# A Greasy Helix Edge Ringed with Charge: Fitting an Antibody to a DksA-Type Protein

The target is a DksA C4-type domain-containing protein from Bacillaceae. The site poses a mixed chemical problem. The end of a helix offers leucine and isoleucine side by side with lysine, arginine and glutamate, and then runs into a loop with two valines, a glycine and more polar groups. A binder must bury the greasy parts without stranding the charges, and must follow the loop closely. The binder here is an antibody Fv, with a heavy chain (HC) and a light chain (LC). Every structure and every verdict below is a computed estimate of interface quality, and no experiment stands behind any of them.

Target sequence: MYESIRHELLVMRDELKQSLYRNTASTNPQVRQYIQDDLDDVERALLKLEIGVFGVDESTGAQIPYHKLSALPTARTEEEIMYH

Starting binder: VH: EVQLVESGAEVKKPGASVKVSCKASGYTFTSSFIHWVRQAPGQRLEWMGWISPGSGQTKYSQKFQDRVTITRDTSASTAYMELSSLRSEDTAIYYCARLLVRLSSSSGNTLSLRLDYWGQGTLVTVSS VL: QSALTQPASVSGSPGQSITISCTGTSSNIGRYNFVSWFQQHPGKAPKLMLYDVSKRPSGVSSRFSGSKSGNTASLTISGLQAEDEADYYCSSLAGFLGLVFGGGTKLTVL

Here is the predicted structure of the unmutated complex.
Amino acid sequence: MYESIRHELLVMRDELKQSLYRNTASTNPQVRQYIQDDLDDVERALLKLEIGVFGVDESTGAQIPYHKLSALPTARTEEEIMYH
Amino acid sequence: EVQLVESGAEVKKPGASVKVSCKASGYTFTSSFIHWVRQAPGQRLEWMGWISPGSGQTKYSQKFQDRVTITRDTSASTAYMELSSLRSEDTAIYYCARLLVRLSSSSGNTLSLRLDYWGQGTLVTVSS
Amino acid sequence: QSALTQPASVSGSPGQSITISCTGTSSNIGRYNFVSWFQQHPGKAPKLMLYDVSKRPSGVSSRFSGSKSGNTASLTISGLQAEDEADYYCSSLAGFLGLVFGGGTKLTVL
């Protein structure tokens, strides 16, 4: 059901991991933190897919529509997507 | 104020089916998951499956997938579990339980899963 | 399916502390931080005592605490009281919201 979204998240994870590796050697801590924060978001979304709660709004428990999830797969709430 | 109220005890013969209801109140029925768990006399708790009342999606334990059907009626805020082809070893108390999925209140960055409210249980007795 | 392993029984005296272990696998307890503990008195439905390994629902005494290491989760009850005498079950996420339960531990308060 979410196979396209899962593929996108896996690609994002791999890219962020490589960016973090490259920035370990020569990067200021603030840039590394932003990359880590994005990676954390992707990893949480992948965990939600794995355990069966992907698309559940984390503040209300309601199901977020697919078209909104595909626009921002790392969203924790439907409101988050509305402002993106 | 959250309550899950199950239907009454049932006595069935081998080969019959039973359908247990679980009426939810005190919260938005479509905002959580309902799990079904049974307990034979003196035995462990045994997970049977779940339903998302919002989407209608279900997942069944491999042991029960050929005999269990979980449904819901959102207008009645009620989940149902039907077990077919009953055998004597299906004699048990059948529970529904709410699984709440939320952000952890302490950090806001971690998932929280809690099976916080349980129905009172429905005794199903299968005997000839 | 796989079951979590708990001791069949534990006992303690009023005021003492006891620990109940719950051992799973790298596919459940070792994989996720979604371990719960339930108290069940005779004839009653299970009551959630701990979730997410160590978190207490509102109304559950701070005498109940939880932890995990590797594939083993632990429930510790301090300051044992007579009303703590019950059956205790652990559960873990086993993927896609599937659950696995332990066999239960009978706690006797002597």

Residues are numbered sequentially along each chain. In the starting model, HC Phe33 and Val101 cover target Val53 and Val56, while HC Leu103 and Leu111 lie against Glu58 and its neighbors. On the other side, LC Arg31 forms a salt bridge with target Glu50, and LC Tyr32, Phe34, Leu93, Phe96 and Leu97 line the helix end. Each round below starts from the best design so far.

## Round 1: LC Y32D

LC Tyr32, in CDR-L1, packed against target Leu47, Glu50 and Ile51 and hydrogen-bonded to Glu50. The swap to Asp is predicted to be severely harmful, and the starting design stayed in place. The model could no longer place the binder reliably. Asp lacks the aromatic ring and brings a negative charge close to Glu50, which probably repels it.

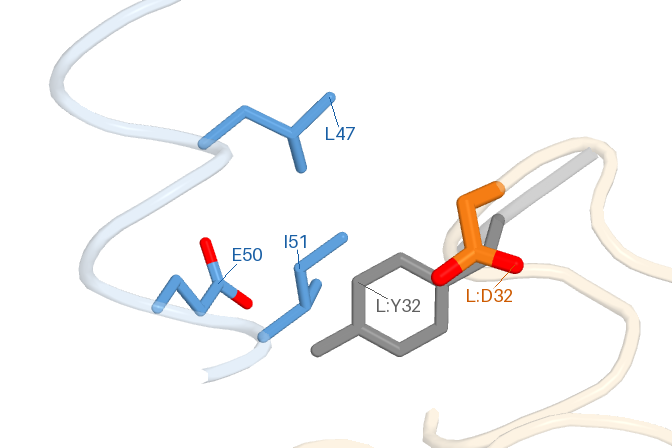
LC Y32D beside target Leu47, Glu50 and Ile51, with the old side chain in gray, the new one in orange and the target's residues in blue. Throughout, dashed lines are the polar contacts of just the one model drawn; the discussion ignores those that don't recur across predictions.

## Round 2: HC S32G

HC Ser32, in CDR-H1, sat at the margin, only grazing target Gly61. Removing its side chain is predicted to be harmless, with no clear change, so the swap was not carried forward. Gly32 makes no lasting contact with the target. Little was there to lose, which probably explains the flat result.

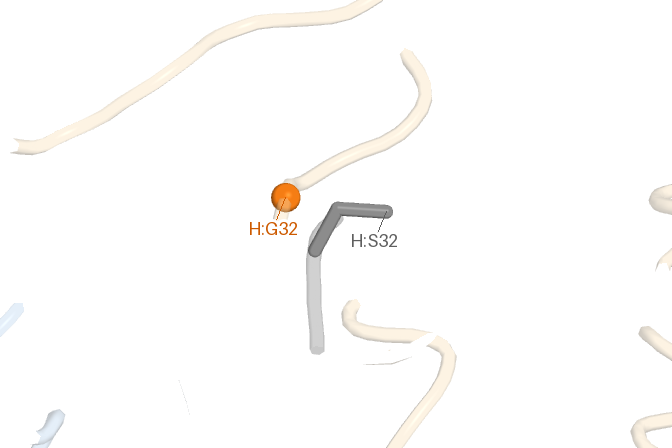
HC S32G, with no target residue close enough to be drawn.

## Round 3: HC V101P + HC L103Y + LC Y32K

Three swaps came together. In CDR-H3, HC Val101 covered target Val53 and Val56, and HC Leu103 packed on Glu58 and Arg76 while pairing backbone to backbone with Glu58. LC Tyr32 held Glu50 as before. The combination is predicted to destabilize the complex badly, and the starting design stayed. No trustworthy placement emerged, so the blame cannot be divided. Lys32 has the charge to attract Glu50, but if it did, that was not enough to rescue the set.

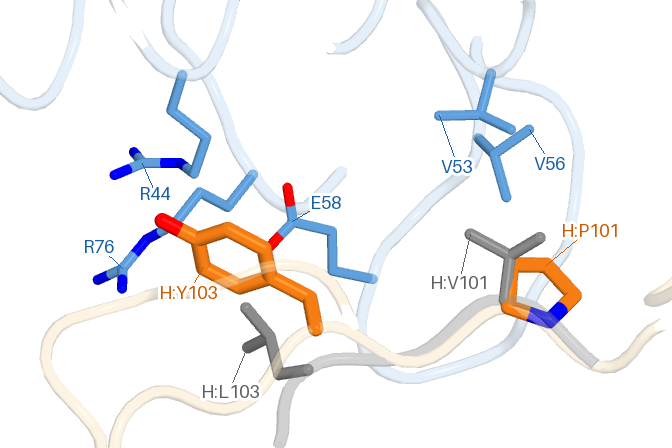
HC V101P and L103Y near target Arg44, Val53, Val56, Glu58 and Arg76.

## Round 4: HC L103P

This round changed HC Leu103 alone, with its packing on target Glu58 and Arg76 and its backbone pairing with Glu58. The swap to Pro is predicted to be helpful, and it became the best design so far. The binder shifted. Pro103 packed on Arg44, Glu58 and Arg76, HC Thr30 hydrogen-bonded to the backbone of Thr60, and HC Thr110 and Leu111 reached Arg44. In exchange, the backbone pairing was lost, along with Val101's packing on both valines and Phe33's on Val56. A more compact side chain may suit this charged spot better than Leu, though the contacts alone do not settle it.

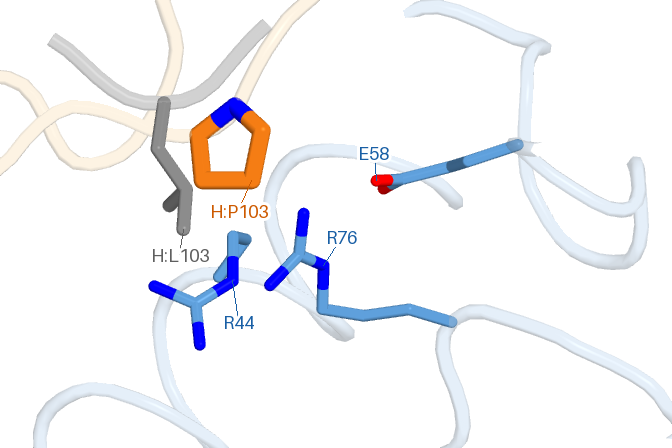
HC L103P against target Arg44, Glu58 and Arg76.

## Round 5: HC G108P

HC Gly108, farther along CDR-H3, had no lasting contact with the target in the Pro103 design. Replacing it with Pro is predicted to be harmful, and the swap was dropped. The backbone of Pro108 did hydrogen-bond to target Arg76, and HC Asn109 bonded there too, but the binder shifted and Pro103 lost its packing on Arg44 and Arg76. Pro is far more rigid than Gly, so the loop may have settled less comfortably.

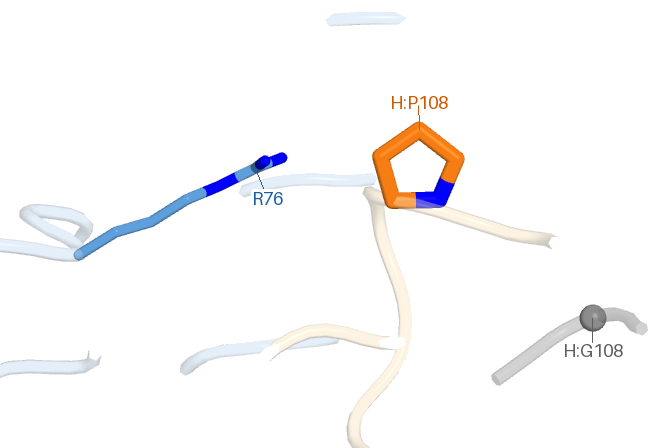
HC G108P near target Arg76.

## Round 6: HC G54A + HC S106L + HC T110R

HC Gly54, in CDR-H2, lightly touched target Thr60 and Gly61. In CDR-H3, HC Ser106 touched nothing steadily, and HC Thr110 packed on Arg44. Together the three swaps are predicted to be harmful, and none was kept. Arg110 still packed on Arg44, but Pro103 no longer did, and neither Ala54 nor Leu106 made a lasting contact. The contacts do not show which swap did the damage.

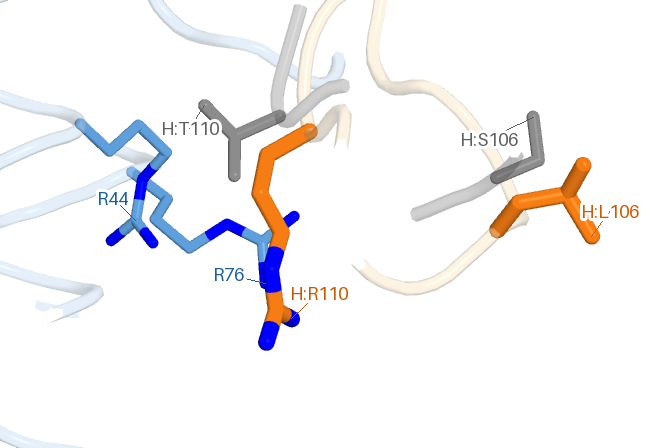
HC T110R and S106L near target Arg44 and Arg76.

## Round 7: HC T28I

HC Thr28, at the outer edge of CDR-H1, brushed target Ser59. The swap to Ile is predicted to be harmless, with no clear gain or loss, and the Pro103 design was retained. Ile28 found no steady partner. A greasy side chain probably earns little where there is no surface to cover.

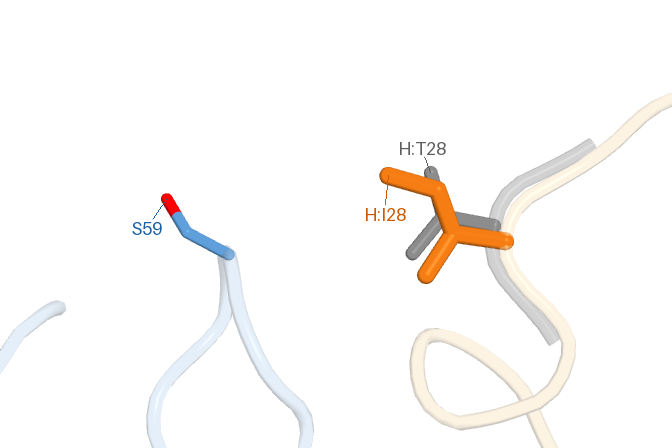
HC T28I near target Ser59.

## Round 8: HC S52A

HC Ser52, in CDR-H2, came just within reach of target Gly61. Trimming it to Ala is predicted to be harmful, and the best design so far did not change. Ala52 kept no steady contact, and Pro103 lost its packing on Arg44. The missing hydroxyl is the only chemical difference, but these contacts do not really explain why it should matter.

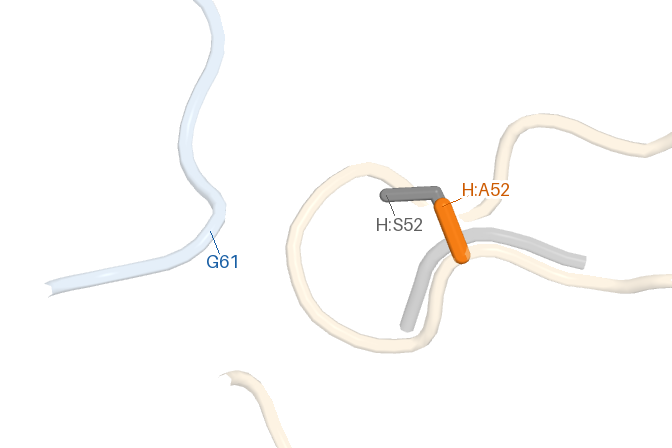
HC S52A near target Gly61.

## Round 9: HC T110D

HC Thr110 packed on target Arg44, so Asp would place a negative charge beside a positive one. Even so, the swap is predicted to destabilize the complex, and Thr110 stayed. The contact that appeared was from Asp110's backbone to Arg44, not from its charged side chain. The binder also shifted, losing HC Thr30's bond to Thr60 and Pro103's packing on Arg44 and Arg76. The acidic neighbors Asp40 and Glu43 may have offset any attraction.

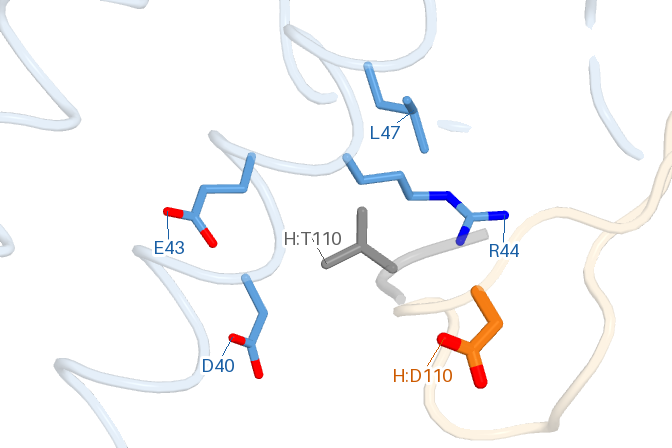
HC T110D among target Asp40, Glu43, Arg44 and Leu47.

## Round 10: HC S52Y + HC G54R + LC R31H

Two CDR-H2 swaps enlarged residues that lightly touched the target's loop: HC Ser52 near Gly61, and HC Gly54 near Thr60 and Gly61. The third replaced LC Arg31, which held target Glu50 in a salt bridge. The set is predicted to be severely harmful, and none of it was carried forward. The binder's placement became unreliable. Crowding in CDR-H2 and a weakened charge pair are both plausible causes, and this round cannot separate them.

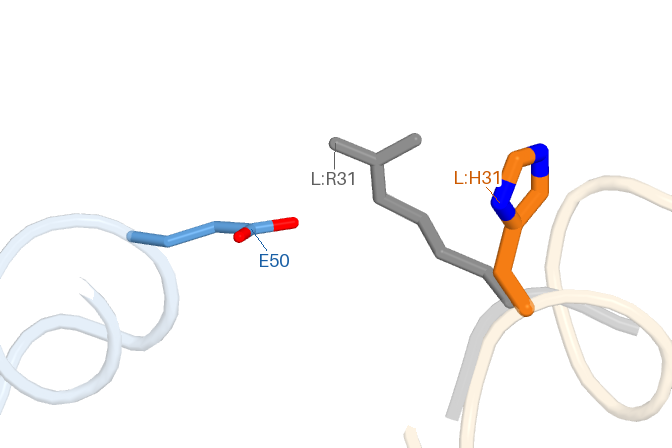
LC R31H near target Glu50.

## Round 11: HC G54K + HC L111I + LC Y32F

HC Gly54 again sat lightly by Thr60 and Gly61. HC Leu111, in CDR-H3, packed on target Arg44, Leu47 and Lys48, and LC Tyr32 packed on Ile51 and hydrogen-bonded to Glu50. The trio is predicted to be severely harmful, and the Pro103 design stayed. Lys54 merely skimmed Gln63, Ile111 packed on Arg44, Lys48 and Glu58, and Phe32 kept its packing without the hydrogen bond. Losing Tyr's hydroxyl may have contributed, but it was not tested alone.

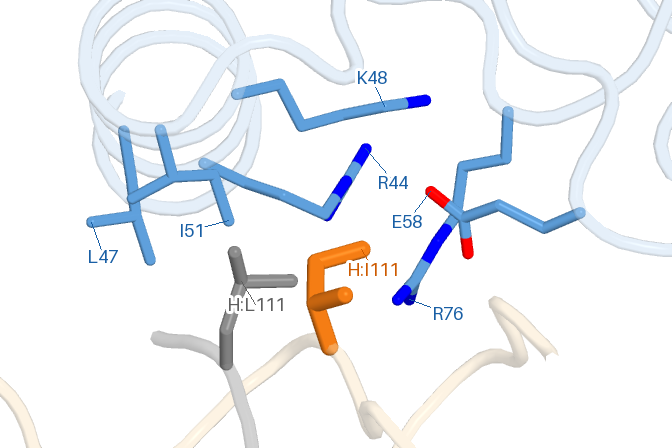
HC L111I among target Arg44, Leu47, Lys48, Ile51, Glu58 and Arg76.

## Round 12: LC R31N

Here LC Arg31, partner of target Glu50 in the salt bridge, was swapped alone. Asn is predicted to be harmful, and Arg31 was kept. Asn31 had no steady contact with the target, and LC Phe96 lost its backbone pairing with Ile51. Asn is shorter and uncharged, so it probably cannot replace the attraction to Glu50.

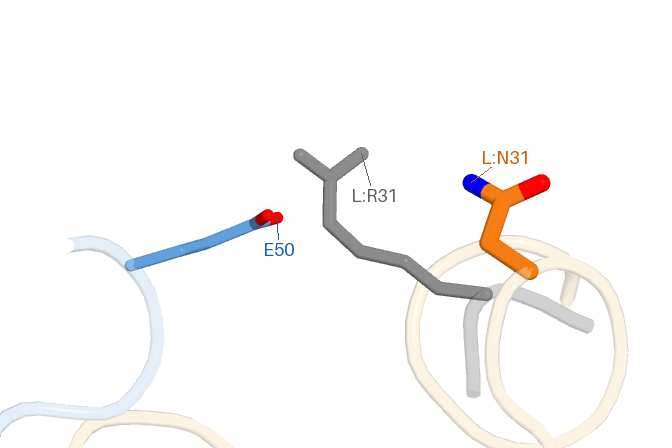
LC R31N near target Glu50.

## Round 13: LC F34T

LC Phe34, in CDR-L1, packed on target Leu47. The swap to Thr is predicted to destabilize the complex severely, and Phe34 stayed. The model lost any dependable placement of the binder. Thr is much smaller and more polar, so it probably leaves the greasy helix edge poorly covered.

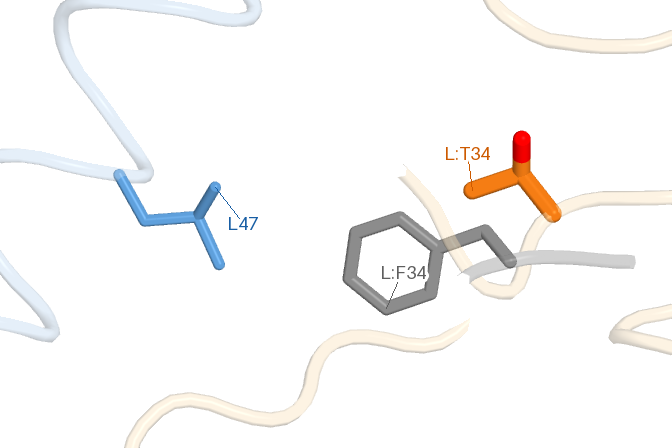
LC F34T near target Leu47.

## Round 14: HC G54V

This time HC Gly54, close to target Thr60 and Gly61, was changed alone, to Val. The swap is predicted to be severely harmful, and Gly54 was retained. Val54 only skimmed Gly61, while HC Thr30 lost its hydrogen bond to the backbone of Thr60 and LC Phe96 its backbone pairing with Ile51. The added bulk probably crowds a place where the loop comes close.

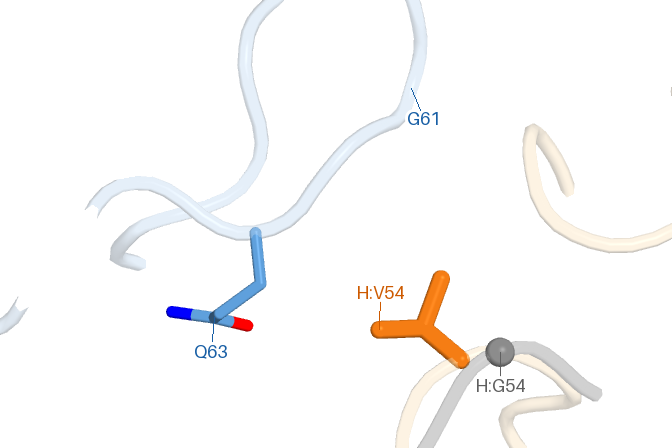
HC G54V near target Gly61 and Gln63.

## Round 15: HC S31N + HC T110R + LC G98Q

HC Ser31, in CDR-H1, lightly touched target Glu58 and Ser59. HC Thr110 packed on Arg44, and LC Gly98, in CDR-L3, had no steady contact. The set is predicted to be helpful, and all three swaps were carried forward. Asn31 hydrogen-bonded to the backbone of Thr60 and packed on Thr60, Gly61 and Ala62. Phe33 and Val101 regained the valines, although Pro103 lost Arg44 and Arg76. Arg110 hardly met Arg44, and Gln98 met nothing steadily. Asn31's larger polar side chain is a likely contributor, but no round isolates it.

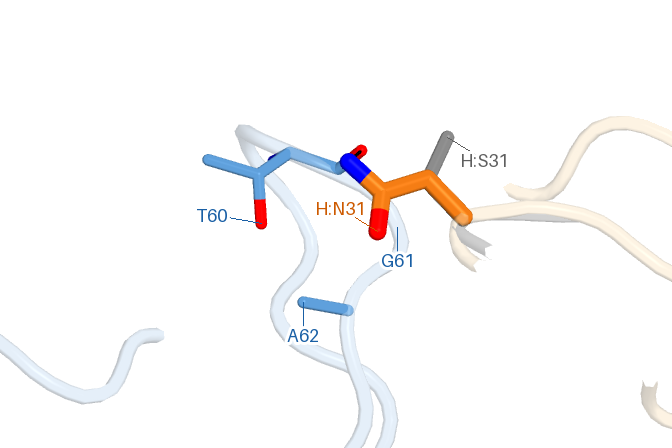
HC S31N against target Thr60, Gly61 and Ala62.

## Round 16: LC G95K

LC Gly95, in CDR-L3, lay close to target Glu50 and Ile51 with little real contact. The swap to Lys is predicted to be harmful, and Gly95 remained. Lys95 did pack on Glu50, and LC Phe96 gained backbone pairing with Glu50 and Ile51. However, LC Leu93 lost its packing on Ile51, and Phe96 and Leu97 lost theirs on Gly52. The long side chain may have disturbed more greasy contact than its charge repaid.

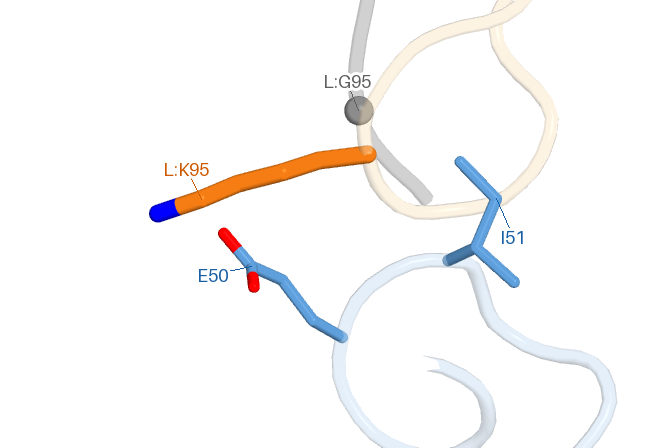
LC G95K near target Glu50 and Ile51.

## Round 17: HC P103T

HC Pro103 now packed on target Glu58 alone. The swap to Thr is predicted to be helpful, and it was carried forward. Thr103 paired backbone to backbone with Glu58 and added a further hydrogen bond to it. HC Arg102 also packed on Ser59, and LC Phe96 on Ile51. A small polar side chain probably suits the charged Glu58 better than a greasy one.

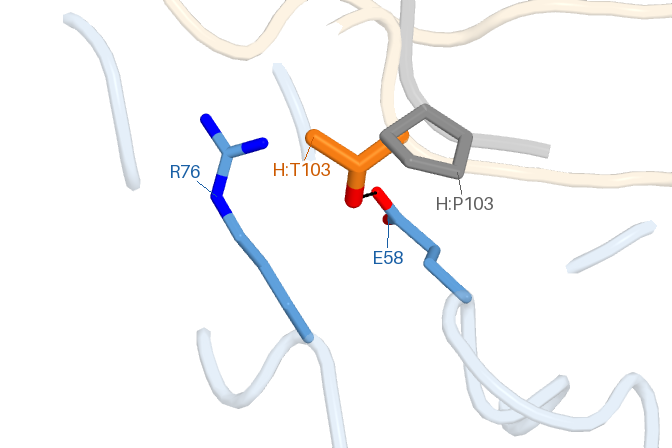
HC P103T near target Glu58 and Arg76.

## Round 18: HC L111Y

HC Leu111 packed on target Lys48 and Glu58. The swap to Tyr is predicted to be severely harmful, and Leu111 stayed. Tyr111 packed on Arg44 and Lys48 but gave up Glu58, and HC Phe33 lost its packing on Val53. Tyr's bulk may have pushed neighboring contacts out of place.

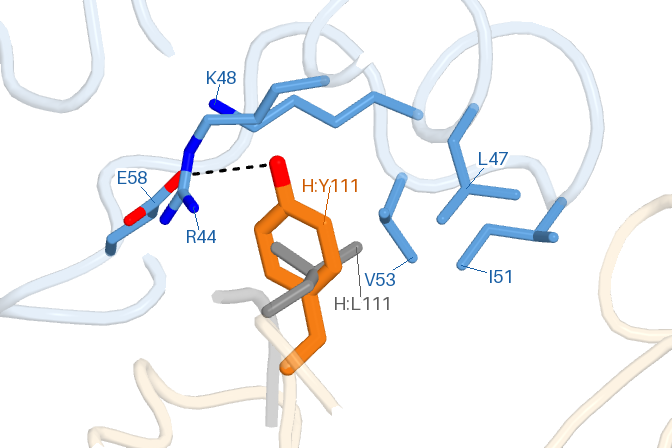
HC L111Y among target Arg44, Leu47, Lys48, Ile51, Val53 and Glu58.

## The Final Design

The design from round 17 finished as the best. It carries HC S31N, L103T and T110R with LC G98Q, and is predicted to be far better than the start.

Final binder: VH: EVQLVESGAEVKKPGASVKVSCKASGYTFTNSFIHWVRQAPGQRLEWMGWISPGSGQTKYSQKFQDRVTITRDTSASTAYMELSSLRSEDTAIYYCARLLVRTSSSSGNRLSLRLDYWGQGTLVTVSS VL: QSALTQPASVSGSPGQSITISCTGTSSNIGRYNFVSWFQQHPGKAPKLMLYDVSKRPSGVSSRFSGSKSGNTASLTISGLQAEDEADYYCSSLAGFLQLVFGGGTKLTVL

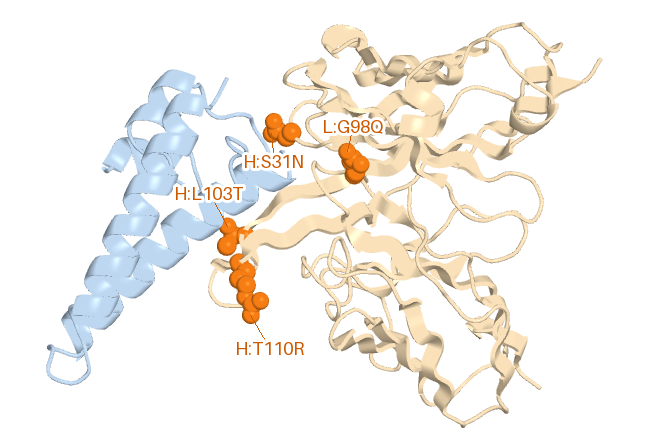
The whole final complex, with the target in pale blue, the binder in pale orange and the changed side chains as orange spheres.

## What This Target Wants from a Binder

The predictions favor an aromatic, greasy light-chain face against the helix end. LC Phe34 should stay large and hydrophobic, and LC Tyr32 should keep its ring and probably its hydroxyl. LC Arg31 should keep its positive charge opposite target Glu50. An acid at LC 32, close to that glutamate, is best avoided.

On the heavy chain, Phe33 and Val101 cover target Val53 and Val56 in the final model, though neither was tested alone. Position 103 faces Glu58, where Pro was predicted to improve on Leu, and Thr on Pro. Position 111 favors Leu over Tyr, and Ile remains unresolved because it was tried only in company. Asn31 is promising beside Thr60 and Gly61, but it arrived with two other swaps. Arg110 appeared in one losing set and one winning set, so its own effect is unknown.

Small residues matter too. HC Gly54 should not become Val, and every set that enlarged it fared worse. HC Ser52, HC Gly108 and LC Gly95 are also best left alone, while HC 28 and 32 tolerated the single swaps tried. A new contact, even one between opposite charges, is no guarantee of a better predicted interface if it disturbs the packing around it.